Designing a minibinder for a Herpetosiphon cupin

The target is a Cupin 2 conserved barrel domain-containing protein from Herpetosiphon. Its binding site combines strands of the barrel with neighbouring loops and offers hydrophobic, polar and charged side chains.

Target sequence: MAQLRSQSEIDGPLWSYTTEQLNLNLLRFRLGDGIPKHQNNEVDVLLLVLEGTGMLEIDLVQQPIGAGSIICIPRGAARSIQATSAELIYFSCHQRRAGLFPTVTNRNAM

Starting binder, a helical protein of 65 residues: DDEFMEKLLKSESDDVDEEKVFDFFKENMKGKPEEMLGEVLSKVKSPKKAAKLVKVFEDFLDDLL

Predicted starting complex, target first:
Amino acid sequence: MAQLRSQSEIDGPLWSYTTEQLNLNLLRFRLGDGIPKHQNNEVDVLLLVLEGTGMLEIDLVQQPIGAGSIICIPRGAARSIQATSAELIYFSCHQRRAGLFPTVTNRNAM
Amino acid sequence: DDEFMEKLLKSESDDVDEEKVFDFFKENMKGKPEEMLGEVLSKVKSPKKAAKLVKVFEDFLDDLL
Repeated sequence: MAQLRSQSEIDGPLWSYTTEQLNLNLLRFRLGDGIPKHQNNEVDVLLLVLEGTGMLEIDLVQQPIGAGSIICIPRGAARSIQATSAELIYFSCHQRRAGLFPTVTNRNAM
Repeated sequence: DDEFMEKLLKSESDDVDEEKVFDFFKENMKGKPEEMLGEVLSKVKSPKKAAKLVKVFEDFLDDLL
């Protein structure tokens, strides 16, 4: 496990990694911040909460999430996430999308 | 990237390099990514270019959640 020590004022992606098959992101949000409601029609997303608490909404159903939560968000569902603690850190993983995003060569982690 | 965004904002063309815009969003995202979009859109005069930027932003959100 990559150890994340958040001493930065940087919000959003702390670490990203893309392969030919997978998109991986590690994200940090502060209280009240997050990803606004949107609909992902291409892929299922695996969400793993590493630290803190938040509120996840999937198709009008809200559920609290916290460290250790593992959730699969099905493609086509409307979703949003918002931090409810001082920090929320989550990992997301999904299949490489076929849209306009080409394979990125990663020479260093981030 | 500053040069890229400056060129994009000044251009009369409605063409948008979507890959570079996506990278810009990812490199510059804050805790409320919709605010970043609002700042970018405030500097764009072409409705067609604005629509393309919104589309790339939605694709960017899909990458994160």

All structures and binding effects here come from computation, not from measurement. Each candidate is made from the template, the best design so far, and compared with it. Replacements always refer to the binder.

Q: What do E34L and D62F do together? E34, in helix 3, rests on target P36. D62, in helix 4, forms a salt bridge with target R97 and a backbone hydrogen bond to target N40.

A: The pair is predicted to destabilize the complex greatly. No reliable binding arrangement emerges. Losing the salt bridge may matter, but neither replacement is tested alone.

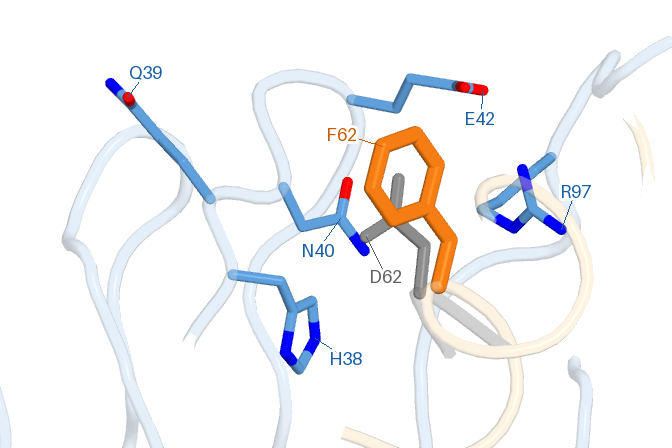
D62F beside target N40, E42 and R97, with the old side chain gray, the new one orange and target residues blue. Here and below, any dashes link polar atoms that lie close in one sampled model; the text follows the consensus of the predictions, so the two can differ.

Q: How do L64W and L65M fare at the binder's C-terminus? L64 lies against target N25, L27 and I35, while L65 nestles among target residues including I35, I73, I81 and Y90.

A: This candidate is a far poorer predicted binder. Its position on the target is uncertain. The leucines may fit spaces that a bulky tryptophan or a flexible methionine suits less well.

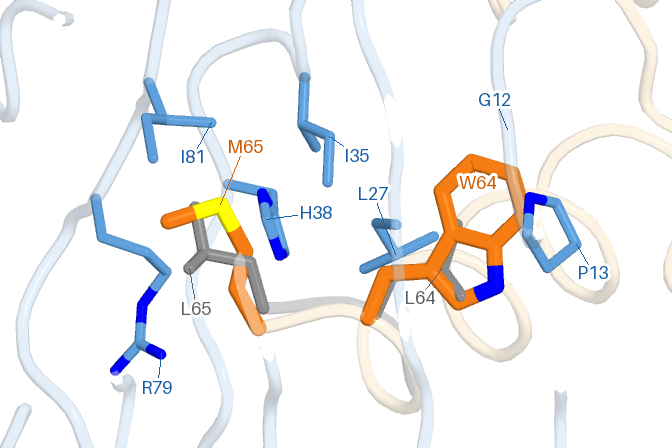
L64W and L65M with target L27, I35, H38, R79 and I81.

Q: What follows from K26Y? This helix 2 lysine hydrogen-bonds to target S16 and N25.

A: The modelled interface improves, and K26Y enters the template. Tyrosine keeps a hydrogen bond to target N25 and lies against target P13 and S16. Its ring probably adds useful nonpolar contact while still allowing polar pairing.

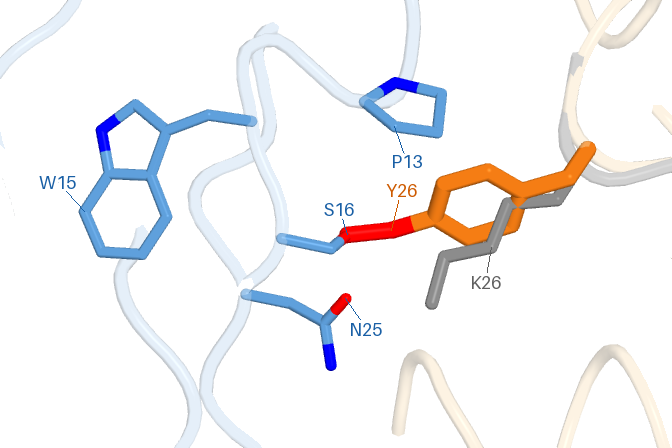
K26Y with target P13, W15, S16 and N25.

Q: What about Y26L with D63N? Y26 makes the contacts just described. D63, in helix 4, forms a salt bridge with target R97 and backbone hydrogen bonds to target N25 and H94.

A: The candidate ranks about level, so the template stays. L26 contacts target P13, S16 and P102. N63 gives up the salt bridge but keeps the backbone bonds, adds a bond to target N25 and touches target P102. Neither the tyrosine hydroxyl nor this charge seems essential, although opposing effects could cancel.

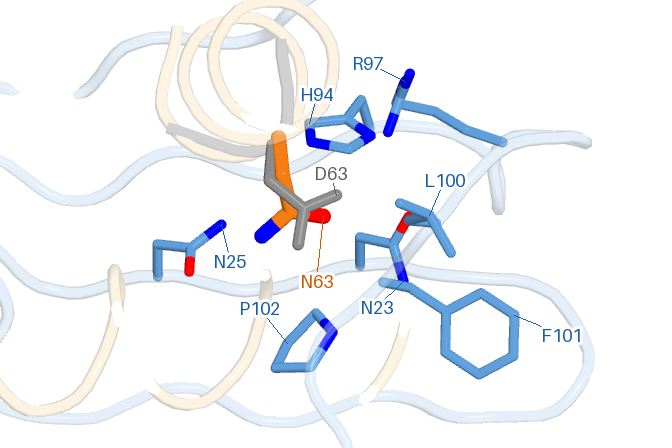
D63N with target N25, H94, R97 and P102.

Q: What is the effect of L64K alone? Besides touching target N25, L27 and I35, the leucine uses its backbone to hydrogen-bond with target Y90 and S92.

A: The predicted effect is negative. Lysine finds hydrogen bonds to target S16 and N25, but loses the target I35 contact and the backbone bond to target S92. New polar bonds apparently cannot repay the cost of putting a charge in a partly hydrophobic spot.

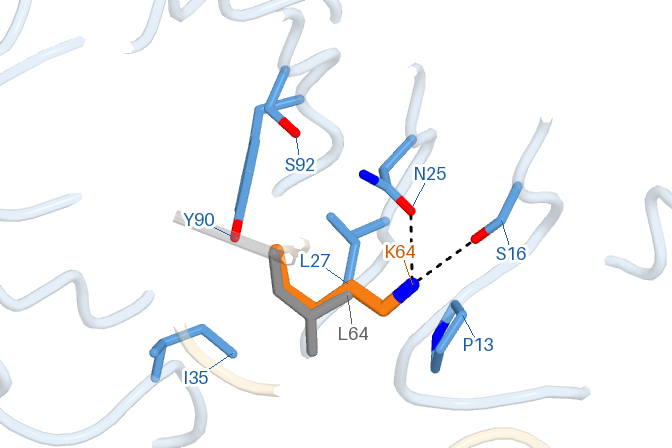
L64K with target S16, N25, L27, I35 and S92.

Q: How does K30F combine with D62L? K30, in a loop, only grazes target F29. D62 contacts target N40 and R97, with the like-charged target E42 nearby.

A: The candidate ranks far lower. It has no dependable bound structure to inspect. Both candidates with a hydrophobic residue at 62 fare badly, suggesting that this polar patch prefers aspartate, though each carries another replacement.

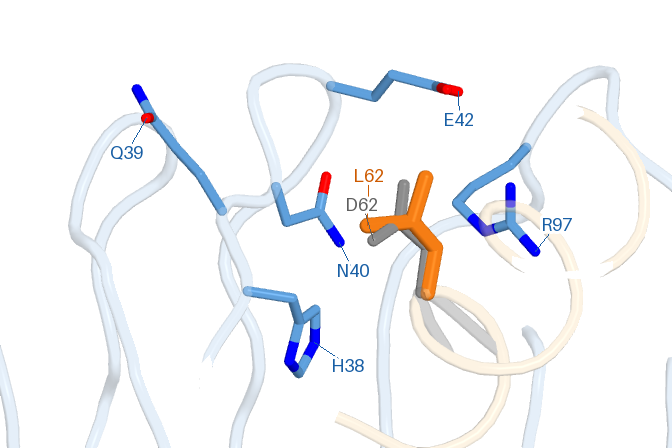
D62L with target N40, E42 and R97.

Q: What happens with E19R and L65V? E19, in helix 2, touches target F101, and L65 occupies the pocket around target I35, I73 and I81.

A: The modelled interface deteriorates. R19 still touches target F101. V65 keeps target I35, R79 and I81, but no longer reaches H38, I73, S80 or Y90. Valine probably underfills the pocket, though the charge reversal at 19 may contribute.

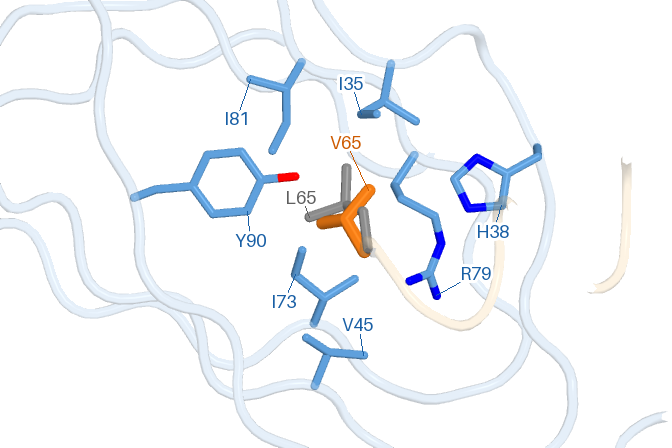
L65V with target I35, H38, I73, I81 and Y90.

Q: Does D15E make a difference? This loop aspartate has no lasting contact with the target.

A: The predicted effect is neutral, and the template is kept. Glutamate makes no lasting contact either, and preserving the charge away from the interface probably changes little.

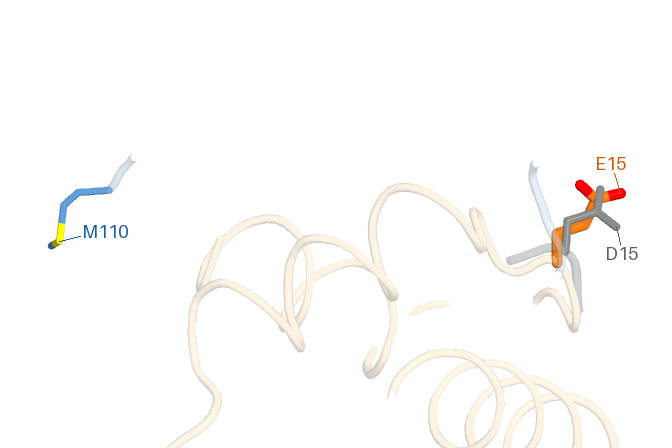
D15E with target M110.

Q: What comes of E34M and D59Y? E34 touches target P36. D59, in helix 4, contacts target G99 and L100 and holds target R97 through a salt bridge and a backbone hydrogen bond.

A: A much poorer predicted binder results. Its placement is too uncertain to assign contacts. Removing an acid beside target R97 is a plausible cause, but this candidate, like the first, also replaces E34.

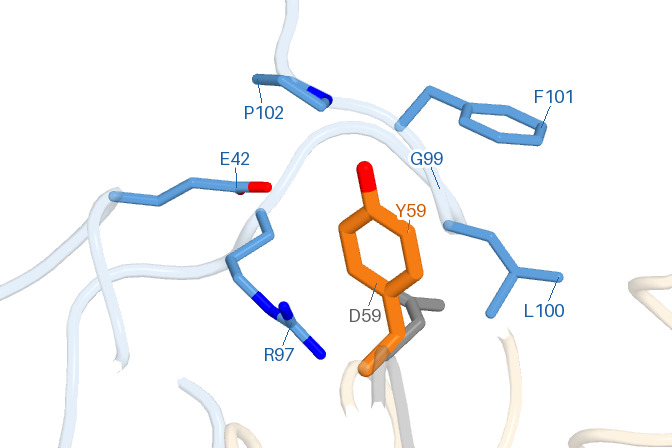
D59Y with target E42, R97, G99 and L100.

Q: How do the neighbours K32N and P33Y behave? Binder K32, in a loop, forms a salt bridge with target D33. Binder P33, in helix 3, rests on target P36.

A: Together they are predicted to destabilize the complex. N32 scarcely reaches target D33, while Y33 spreads over target F29, I35 and P36. Binder Y26 also loses its contacts with target S16 and N25. The wider aromatic contact seemingly fails to offset the lost interactions, or perhaps the loss of proline's rigidity.

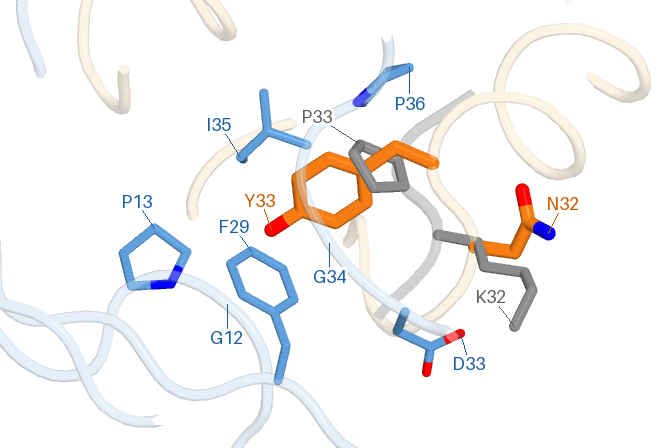
K32N and P33Y with target F29, D33, I35 and P36.

Q: What do D23N and D63F bring? Binder D23, in helix 2, has no persistent target contact. D63 has its salt bridge to target R97 and backbone bonds to target N25 and H94.

A: This is a better predicted binder, and both replacements join the template. Binder N23 hydrogen-bonds to the side chain and backbone of target T103. F63 keeps the backbone bonds and lays its ring against target S16, N23, N25, F101 and P102. Covering this surface may be worth more than the salt bridge, which also seemed dispensable with D63N, but the credit cannot be divided between the replacements.

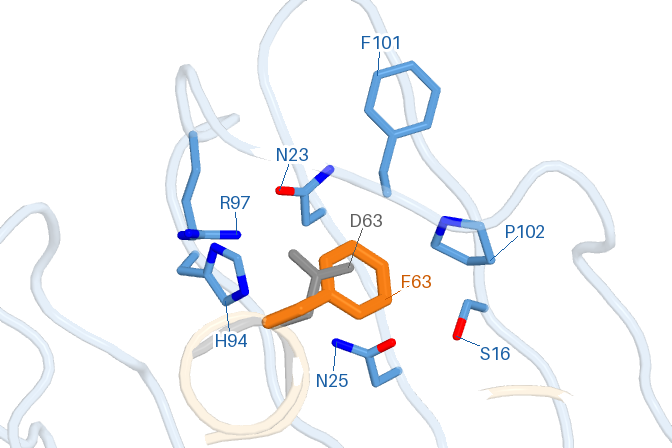
D63F with target S16, N23, N25, F101 and P102.

Q: What results from L8E and L37F? Neither leucine, in helices 1 and 3 respectively, is in regular contact with the target.

A: The candidate ranks higher and becomes the template. The new residues also stay clear of the target. Elsewhere, binder K30 gains a backbone hydrogen bond with target G12, while binder G31 loses one with target G34. An effect on the binder's own fold is possible, but the contacts do not explain the gain.

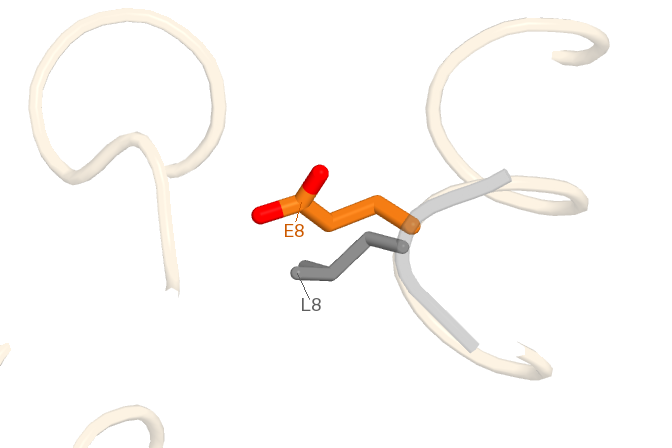
L8E, with no target residue near enough to be drawn.

Q: How does the template respond to E34R and L65F? E34 lies on target P36, and L65 sits among target I35, H38, I73, R79, I81 and Y90.

A: The predicted effect on binding is negative. R34 only brushes target P36. F65 reaches further, to target L47 and L56, but loses target Y90. Given the methionine and valine results, the pocket may suit leucine's shape in particular, although none of these replacements comes alone.

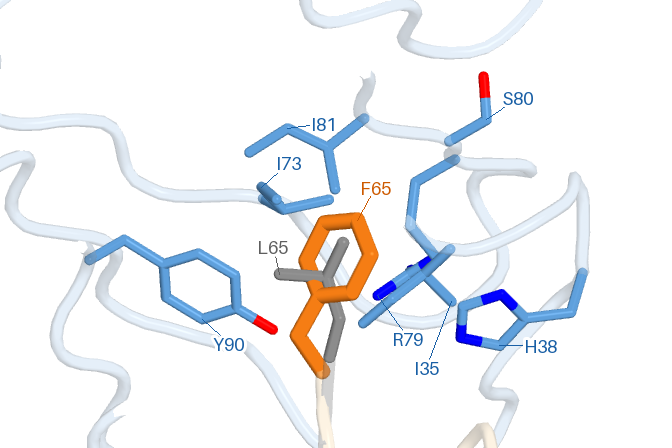
L65F with target I35, H38, I73, I81 and Y90.

Q: What about K32I with L61R? K32 pairs with target D33. L61, in helix 4, lies against target P36 and H38 and makes a backbone hydrogen bond to the latter.

A: The modelled interface deteriorates sharply. No trustworthy docking remains. As with K32N, the charge facing target D33 is gone, and arginine may be a poor substitute for leucine's nonpolar contact. Either could be responsible.

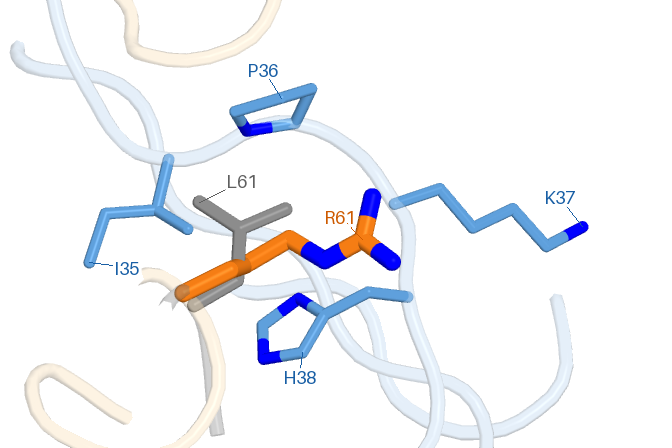
L61R with target I35, P36, K37 and H38.

Q: Do F24Y and F57Y matter? These phenylalanines, in helices 2 and 4, make no sustained target contact.

A: Predicted binding is essentially unchanged, so neither is adopted. Y24 stays off the target and Y57 just skims target P36. The added hydroxyls seem to find no useful partner there.

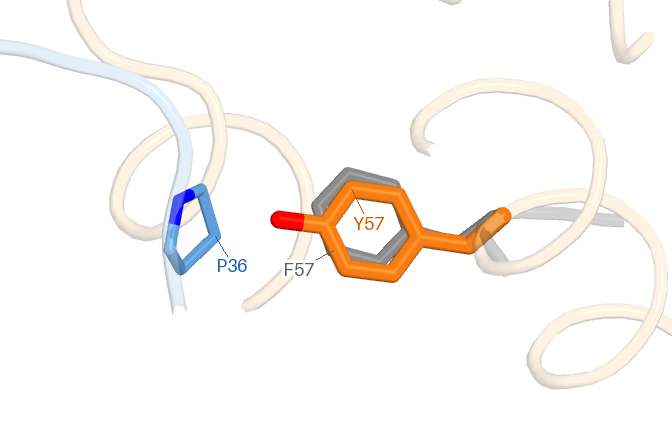
F57Y with target P36.

Q: What do D1S and E27N do? D1 has no stable target contact, and E27, in helix 2, lightly touches target V104 and R107.

A: The candidate ranks about the same, leaving the template in place. S1 remains out of contact and N27 grazes target R107. Both positions are probably too peripheral for their charges to matter much.

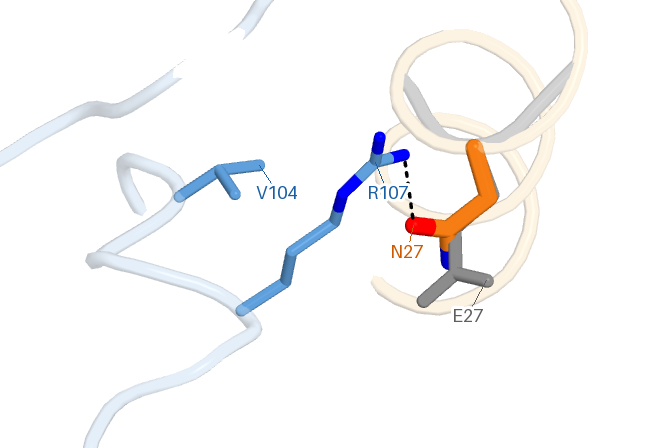
E27N with target V104 and R107.

The best design carries L8E, D23N, K26Y, L37F and D63F. It is a far better predicted binder than the start, and its interface is modelled with confidence.

Final sequence: DDEFMEKELKSESDDVDEEKVFNFFYENMKGKPEEMFGEVLSKVKSPKKAAKLVKVFEDFLDFLL

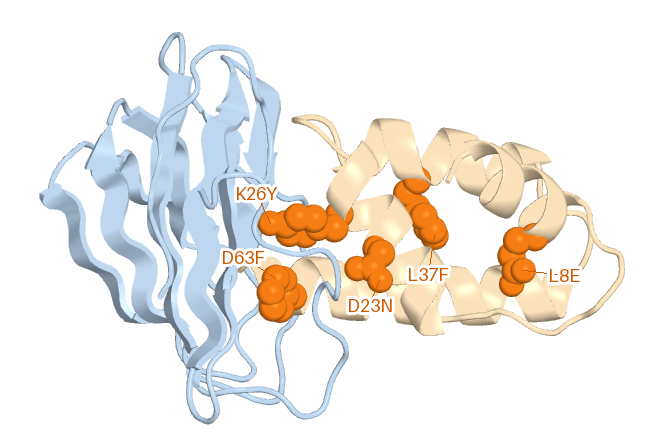
The final complex, with the target pale blue, the binder pale orange and side chains that differ from the start as orange spheres.

The predictions favor a binder anchored by its C-terminal residues, whose backbone hydrogen-bonds to the target. They favor leucine at 61 against target P36 and H38, at 64 against target L27 and I35, and at 65 in the pocket lined by target I73, I81 and Y90. Phenylalanine at 63 joins binder F22 against target F101 and P102. Position 26 appears to suit tyrosine, or perhaps leucine, against target P13, and asparagine at 23 offers hydrogen bonds to target T103.

The predictions also favor keeping D59 and D62 near target R97, K32 opposite target D33, and P33 and E34 on target P36, though this evidence comes from paired replacements. They argue against lysine at 64 and, less directly, against arginine at 61, bulky nonpolar groups at 59 or 62, and resizing the terminal leucines. Extra contacts alone do not ensure a better predicted binder: shape and polarity need to match the local surface.